# Designing a nanobody against a Bacillales N-acetyltransferase domain-containing protein

Target: MEYHFVTKLSESQIEQLEKMFQVEWWTKGREFGDIKMMIENSDTIIGCCDPSNNELIGFTRVLTDYVYKAFIFDVIVKEPYRGKNLGRVLIDFVLETPSLQKVKHFELYCLPEMVSFYKKWDFSEELGELTFMRKVRK

Starting nanobody, numbered sequentially: EVQLVESGGGLVQAGESLRLSCAASGSISNAEFMGWYRQPPGKQREGVAAILGQDSTDYAESVKGRFAISKANAKNTVYLQMNSLRPEDTAVYYCKVRLNGESYWGQGTQVTVSS

All structures and outcomes here are computed predictions about the interface, not measurements.

## The CDR2 and CDR3 loops

Binder Gln54 (CDR2) touches target His4 and pairs backbones with Phe5; binder Gly101 (CDR3) has no steady partner. How do Q54Y and G101L look for binding?

Promising: predicted binding improves, and this mutant becomes the working design. Tyr54 keeps only His4, but Leu101 meets target Tyr3, Leu86 and Val89 and hydrogen-bonds to Arg88 through its backbone. Covering that hydrophobic patch probably helps.

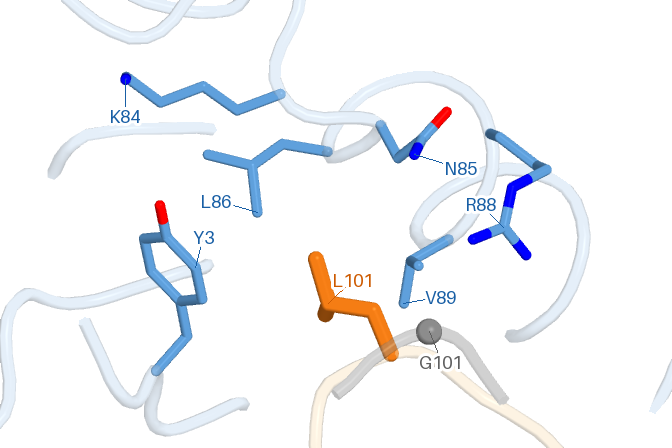
G101L near target Tyr3, Leu86 and Val89, with the old side chain gray, the new orange and the target blue. Throughout, dashed lines are the polar contacts of just the one model drawn; the text follows the consensus of the predictions, so the two can differ.

Binder Tyr54 rests against target His4, and binder Arg98 (CDR3) forms salt bridges with Asp92 and Glu96. Do Y54L and R98F leave predicted binding better or worse than the working design's?

Worse. Leu54 regains the backbone pairing, but Phe98 only contacts target Asp92. An aromatic ring may compensate poorly for the lost salt bridges.

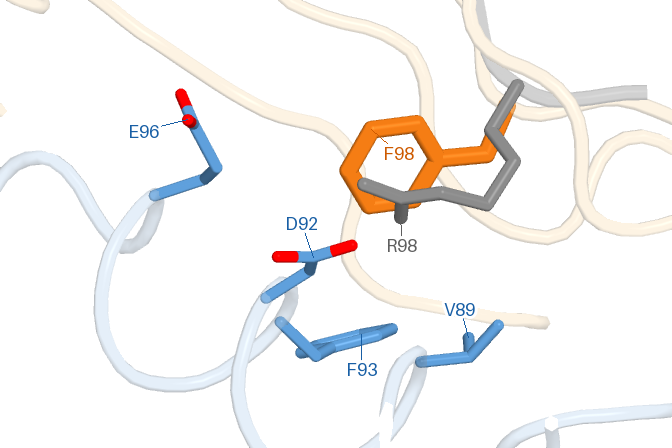
R98F near target Asp92 and Glu96.

In CDR2, binder Leu52 contacts target Thr7 and Phe93, and Gly53 grazes Phe5 and Phe93; binder Leu101 covers the hydrophobic patch. What is the verdict on L52M, G53A and L101N: tighter, looser or the same?

Much looser, as modelled. Met52 and Ala53 both find contacts, but Asn101 merely brushes target Val89. A polar amide likely suits that patch badly.

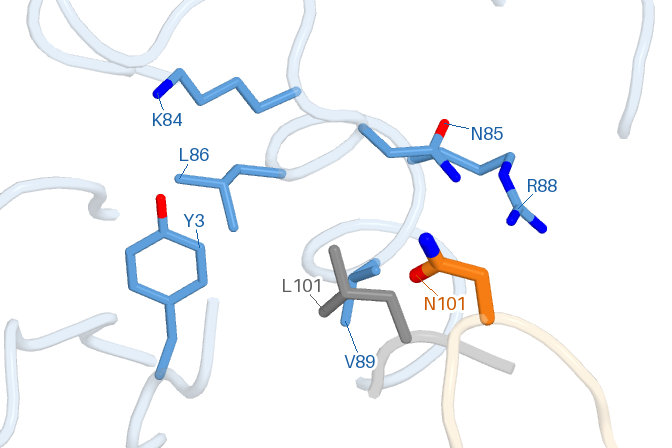
L101N near target Leu86 and Val89.

Binder Glu32 (CDR1) touches target Phe5, Asp58 (CDR2) lies along Thr97 to Ser99, and Leu99 (CDR3) has no steady contact. Is predicted binding worse or better with E32Q, D58N and L99I?

Better, and all three substitutions are kept. Gln32 adds a hydrogen bond to target Tyr3's backbone, Asn58 retains the bonds to Ser99, and Ile99 stays unengaged. Shedding two negative charges may suit a surface bearing several acidic residues.

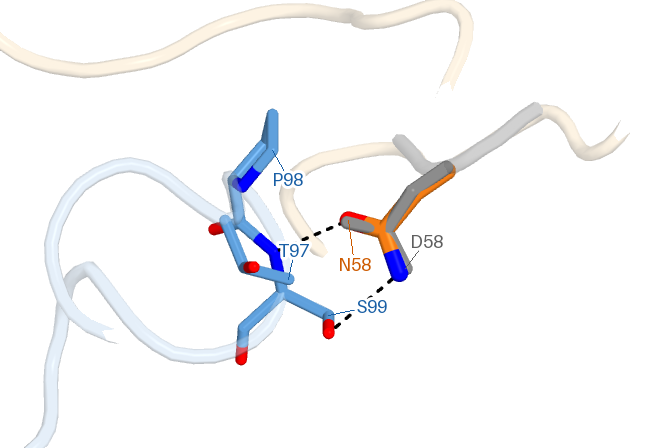
D58N near target Thr97, Pro98 and Ser99.

Binder Gly53 grazes the target, Arg98 engages its Val89, Asp92 and Glu96, and Leu101 its Phe5, Leu86, Arg88 and Val89. Do G53T, R98G and L101G improve binding, or are they a liability?

They are a severe predicted liability. The complex cannot be modelled reliably, so the new contacts are unknown. Stripping two CDR3 side chains is a plausible cause.

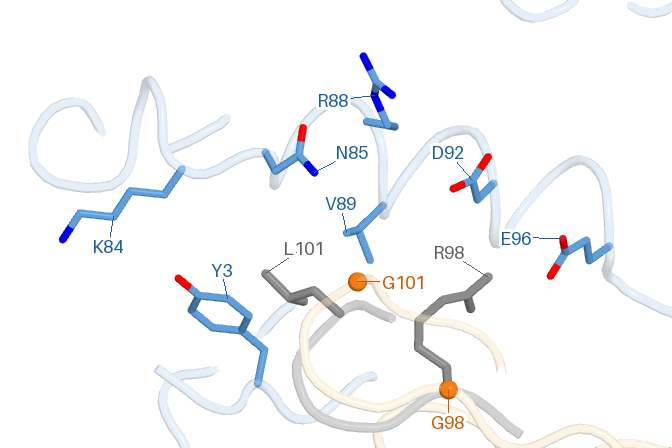
L101G and R98G near target Val89, Asp92 and Glu96.

Binder Arg98 holds its salt bridges, while Asn100 (CDR3) skims target Met1 and Glu2. Are R98V and N100R a help, a hindrance or neither?

Neither, really: predicted binding is similar, and the working design stands. Val98 contacts target Phe93, and Arg100 forms a salt bridge with Glu2. These gains may offset the lost bridges.

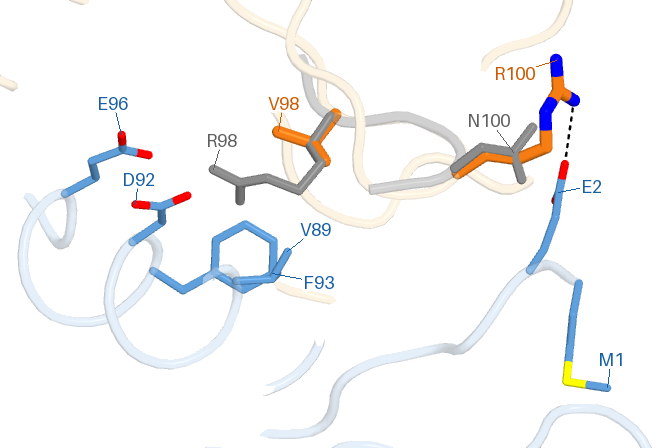
R98V and N100R near target Glu2, Phe93 and Glu96.

## Around target Phe93 and Glu96

Binder Phe33 (CDR1) leans against target Glu96, and Tyr59 (CDR2) brushes Pro98 and Ser99. How do F33A and Y59T look?

Poor; predicted binding deteriorates. Ala33 touches target Phe93 instead, and Thr59 remains marginal. Losing both rings probably leaves the interface less well filled.

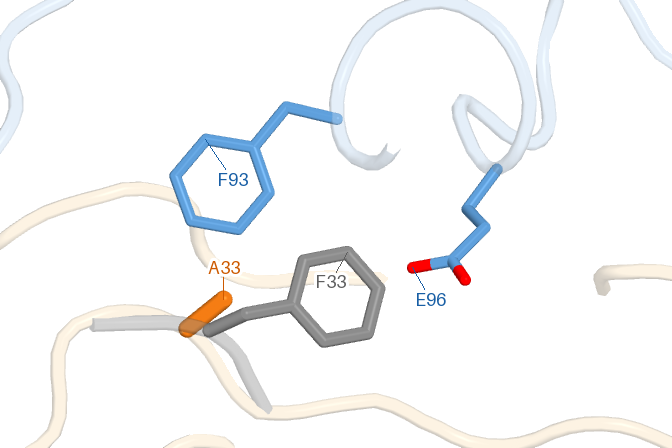
F33A near target Phe93 and Glu96.

Binder Gln32 engages target Tyr3 and Phe5, Ala50 (CDR2) touches Pro98, and Lys96 (CDR3) forms a salt bridge with Glu96. Do Q32F, A50R and K96H leave binding better or worse?

Far worse, by prediction. Arg50 adds hydrogen bonds to target Thr97 and Phe93's backbone, but Phe32 cannot bond to Tyr3, and His96 hardly reaches Glu96. Those polar losses may outweigh the additions, or arginine may crowd its neighbours.

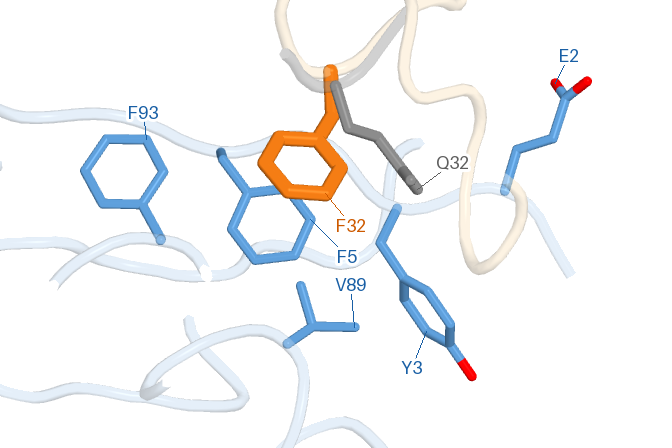
Q32F near target Tyr3, Phe5 and Val89.

Binder Ser56 (CDR2) hydrogen-bonds to target Thr7, Tyr59 is marginal, and Leu101 occupies its patch. Is predicted binding tighter, looser or the same with S56Y, Y59W and L101I?

Looser. Tyr56 contacts target Thr7 and Phe93 without the hydrogen bond, Trp59 stays marginal, and Ile101 shifts to Asn85 and Arg88. The patch may need leucine's shape as well as its hydrophobicity.

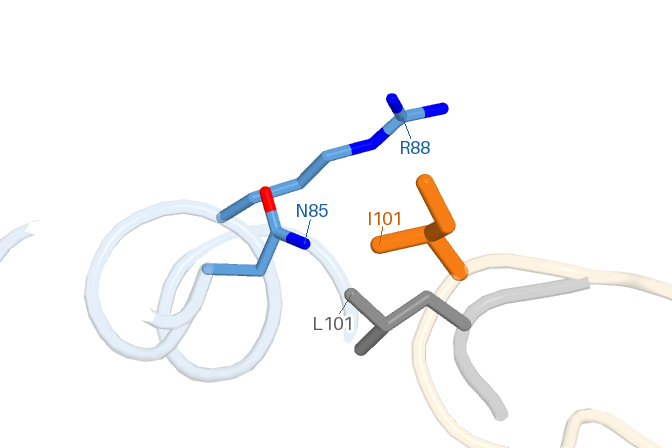
L101I near target Asn85 and Arg88, with the old binder laid onto the new pose.

Binder Phe33 touches target Glu96, Leu52 spans Thr7 and Phe93, and Arg98 engages Val89, Asp92 and Glu96. Is binding worse or better with F33W, L52I and R98M?

Better, as computed, giving a new working design. Trp33, Ile52 and Met98 all contact target Phe93, and binder Tyr37 now hydrogen-bonds to Glu96's side chain. Enclosing Phe93 in nonpolar groups plausibly outweighs the lost salt bridges.

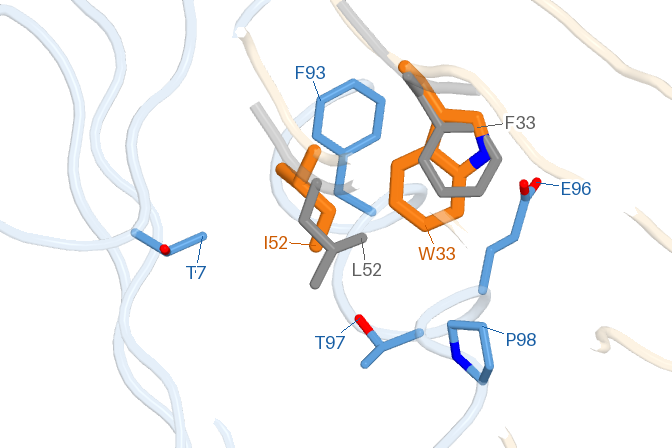
L52I and F33W near target Thr7, Phe93 and Glu96.

## CDR2 and target Thr7 and Ser99

Binder Gln32 bonds to target Tyr3, Ile52 spans Thr7 and Phe93, and Asn58 bonds to Ser99. Do Q32E, I52L and N58D improve predicted binding, or are they a liability?

They are a liability. Leu52 and Asp58 touch more target residues, but Glu32 loses the Tyr3 bond. Restoring two negative charges may also cost something.

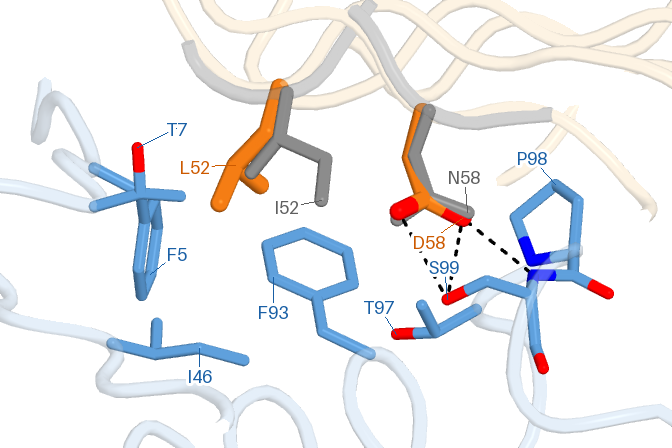
I52L and N58D near target Thr7, Phe93 and Ser99.

Binder Trp33 covers target Phe93 and Glu96, while Asn58 and Tyr59's backbone hydrogen-bond to Ser99. Are W33Y, N58T and Y59H a help, a hindrance or neither?

A predicted hindrance. Tyr33 keeps target Phe93 and bonds to Glu96's backbone, but Thr58 and His59 both let go of Ser99's backbone, and binder Tyr37 loses its Glu96 bond. The thinner hydrogen-bond network is a likely cause.

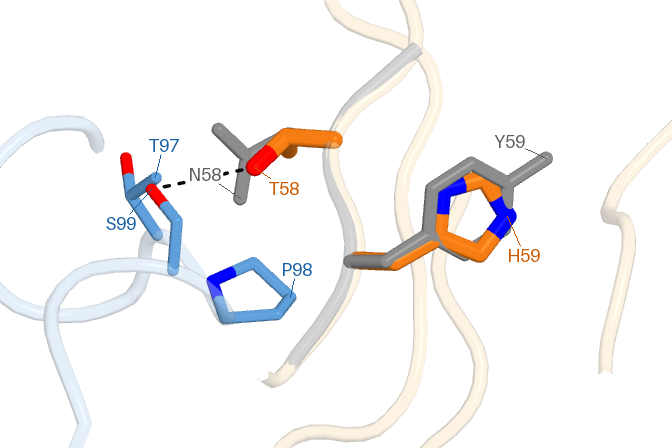
N58T and Y59H near target Pro98 and Ser99.

Binder Asn30 (CDR1) hydrogen-bonds to target Glu2, and Ser56 to Thr7. How do N30Q and S56T look?

Unremarkable: predicted binding is about level, so neither is kept. Thr56 preserves the hydroxyl and its bond. Gln30 loses its bond, but binder Gln32 and Asn100 pick up target Glu2, perhaps compensating.

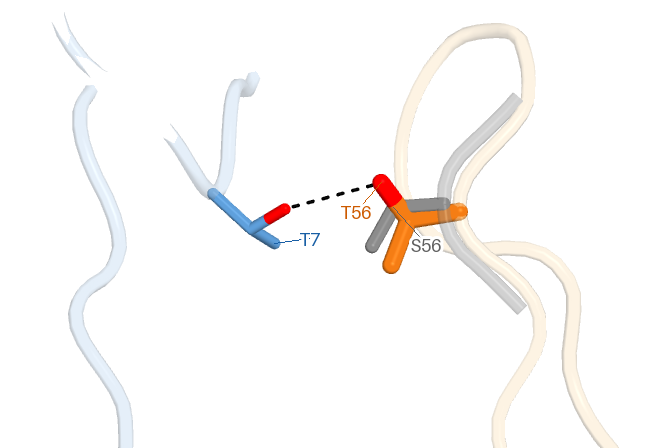
S56T near target Thr7.

Binder Tyr54 touches target His4, Ser56 bonds to Thr7, and Met98 contacts Val89 and Phe93. Do Y54R, S56G and M98V leave predicted binding better or worse?

Neither; it looks about equal, and the working design stays. Arg54 hydrogen-bonds to target His4 and Phe5's backbone, Gly56 nearly loses Thr7, and Val98 keeps only Phe93. Gains and losses may cancel.

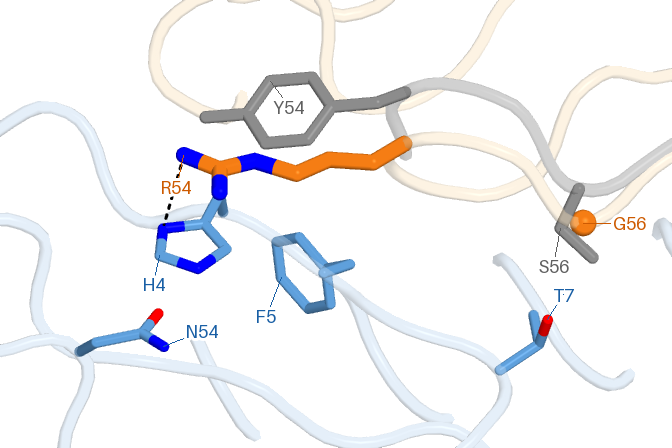
Y54R and S56G near target His4, Phe5 and Thr7.

Binder Ile52 spans target Thr7 and Phe93, and Tyr59 pairs backbones with Ser99. What is the verdict on I52L and Y59F: tighter, looser or the same?

Looser, by prediction. Leu52 keeps both partners and adds target Ile46, while Phe59 keeps the pairing. The contacts do not explain the decline.

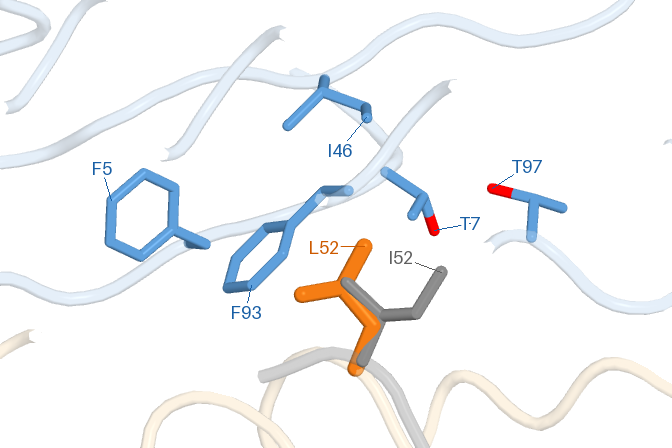
I52L near target Thr7, Ile46 and Phe93.

## The target's N-terminal segment

Binder Tyr54 rests against target His4, and Ile99 skims Glu2. Is predicted binding worse or better with Y54R and I99E?

Neither; it is essentially unchanged, and both are dropped. Arg54 only grazes target Phe5 this time, and Glu99 has no steady partner. Contact with His4 seems dispensable.

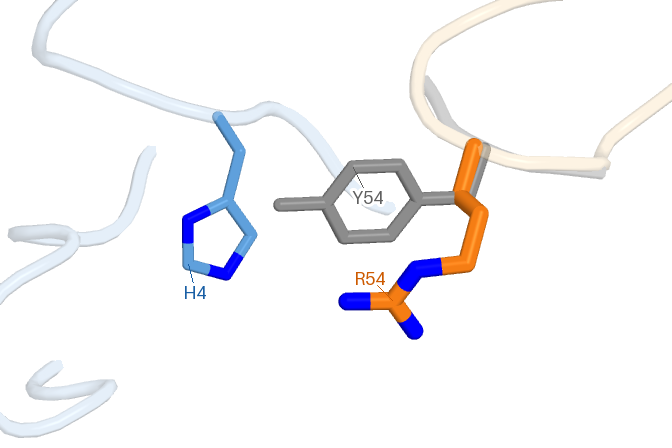
Y54R near target His4.

Binder Gln32 engages target Tyr3 and Phe5, with Ile99 at the edge of Glu2. Do Q32K and I99D improve binding, or are they a liability?

They are a large predicted liability. Lys32 forms a salt bridge with target Glu2 and touches Phe93, but abandons Tyr3 and Phe5. Asp99 sits close to Glu2's like charge, and repulsion probably adds to the cost.

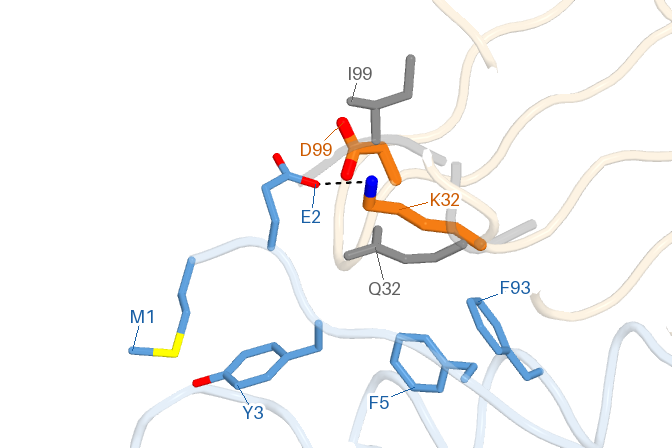
Q32K and I99D near target Glu2, Tyr3 and Phe5.

Binder Gln32 bonds to target Tyr3, Gly53 grazes Phe5, and Tyr54 touches His4. Are Q32L, G53Y and Y54W a help, a hindrance or neither?

A major hindrance, as modelled. Leu32 loses the hydrogen bond, Tyr53 makes little contact, and Trp54 keeps target His4. The added bulk may displace CDR2, whose hold on target Thr7 and Ser99 loosens.

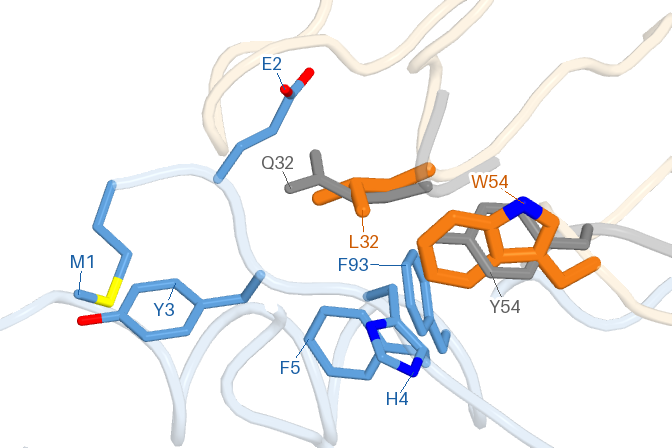
Q32L and Y54W near target Tyr3, His4 and Phe5.

## What the target wants

The best design carries E32Q, F33W, L52I, Q54Y, D58N, R98M, L99I and G101L. Its interface is confidently modelled, and its predicted binding is far better than the start's.

Final sequence: EVQLVESGGGLVQAGESLRLSCAASGSISNAQWMGWYRQPPGKQREGVAAIIGYDSTNYAESVKGRFAISKANAKNTVYLQMNSLRPEDTAVYYCKVMINLESYWGQGTQVTVSS

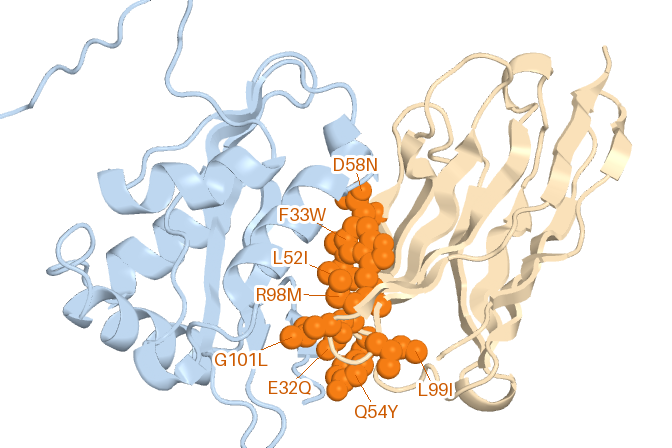
The final complex, with the target pale blue, the binder pale orange and side chains that differ from the start as orange spheres.

No substitution was tested alone, so individual roles are inferred. The predictions favor a nonpolar core: binder Trp33, Ile52 and Met98 around target Phe93, and binder Leu101 against target Phe5 and Leu86. Around it, they favor neutral amides at binder positions 32 and 58, bonding to target Tyr3 and Ser99, with binder Lys96 and Tyr37 holding target Glu96 and binder Tyr59 pairing with Ser99's backbone. Binder positions 30, 54, 56 and 100 tolerate some variation.

The predictions disfavor mutants that replace binder Leu101 or Gln32, enlarge Gly53, shrink the ring at position 33, or bring an acid close to target Glu2. Extra contacts alone do not ensure better predicted binding.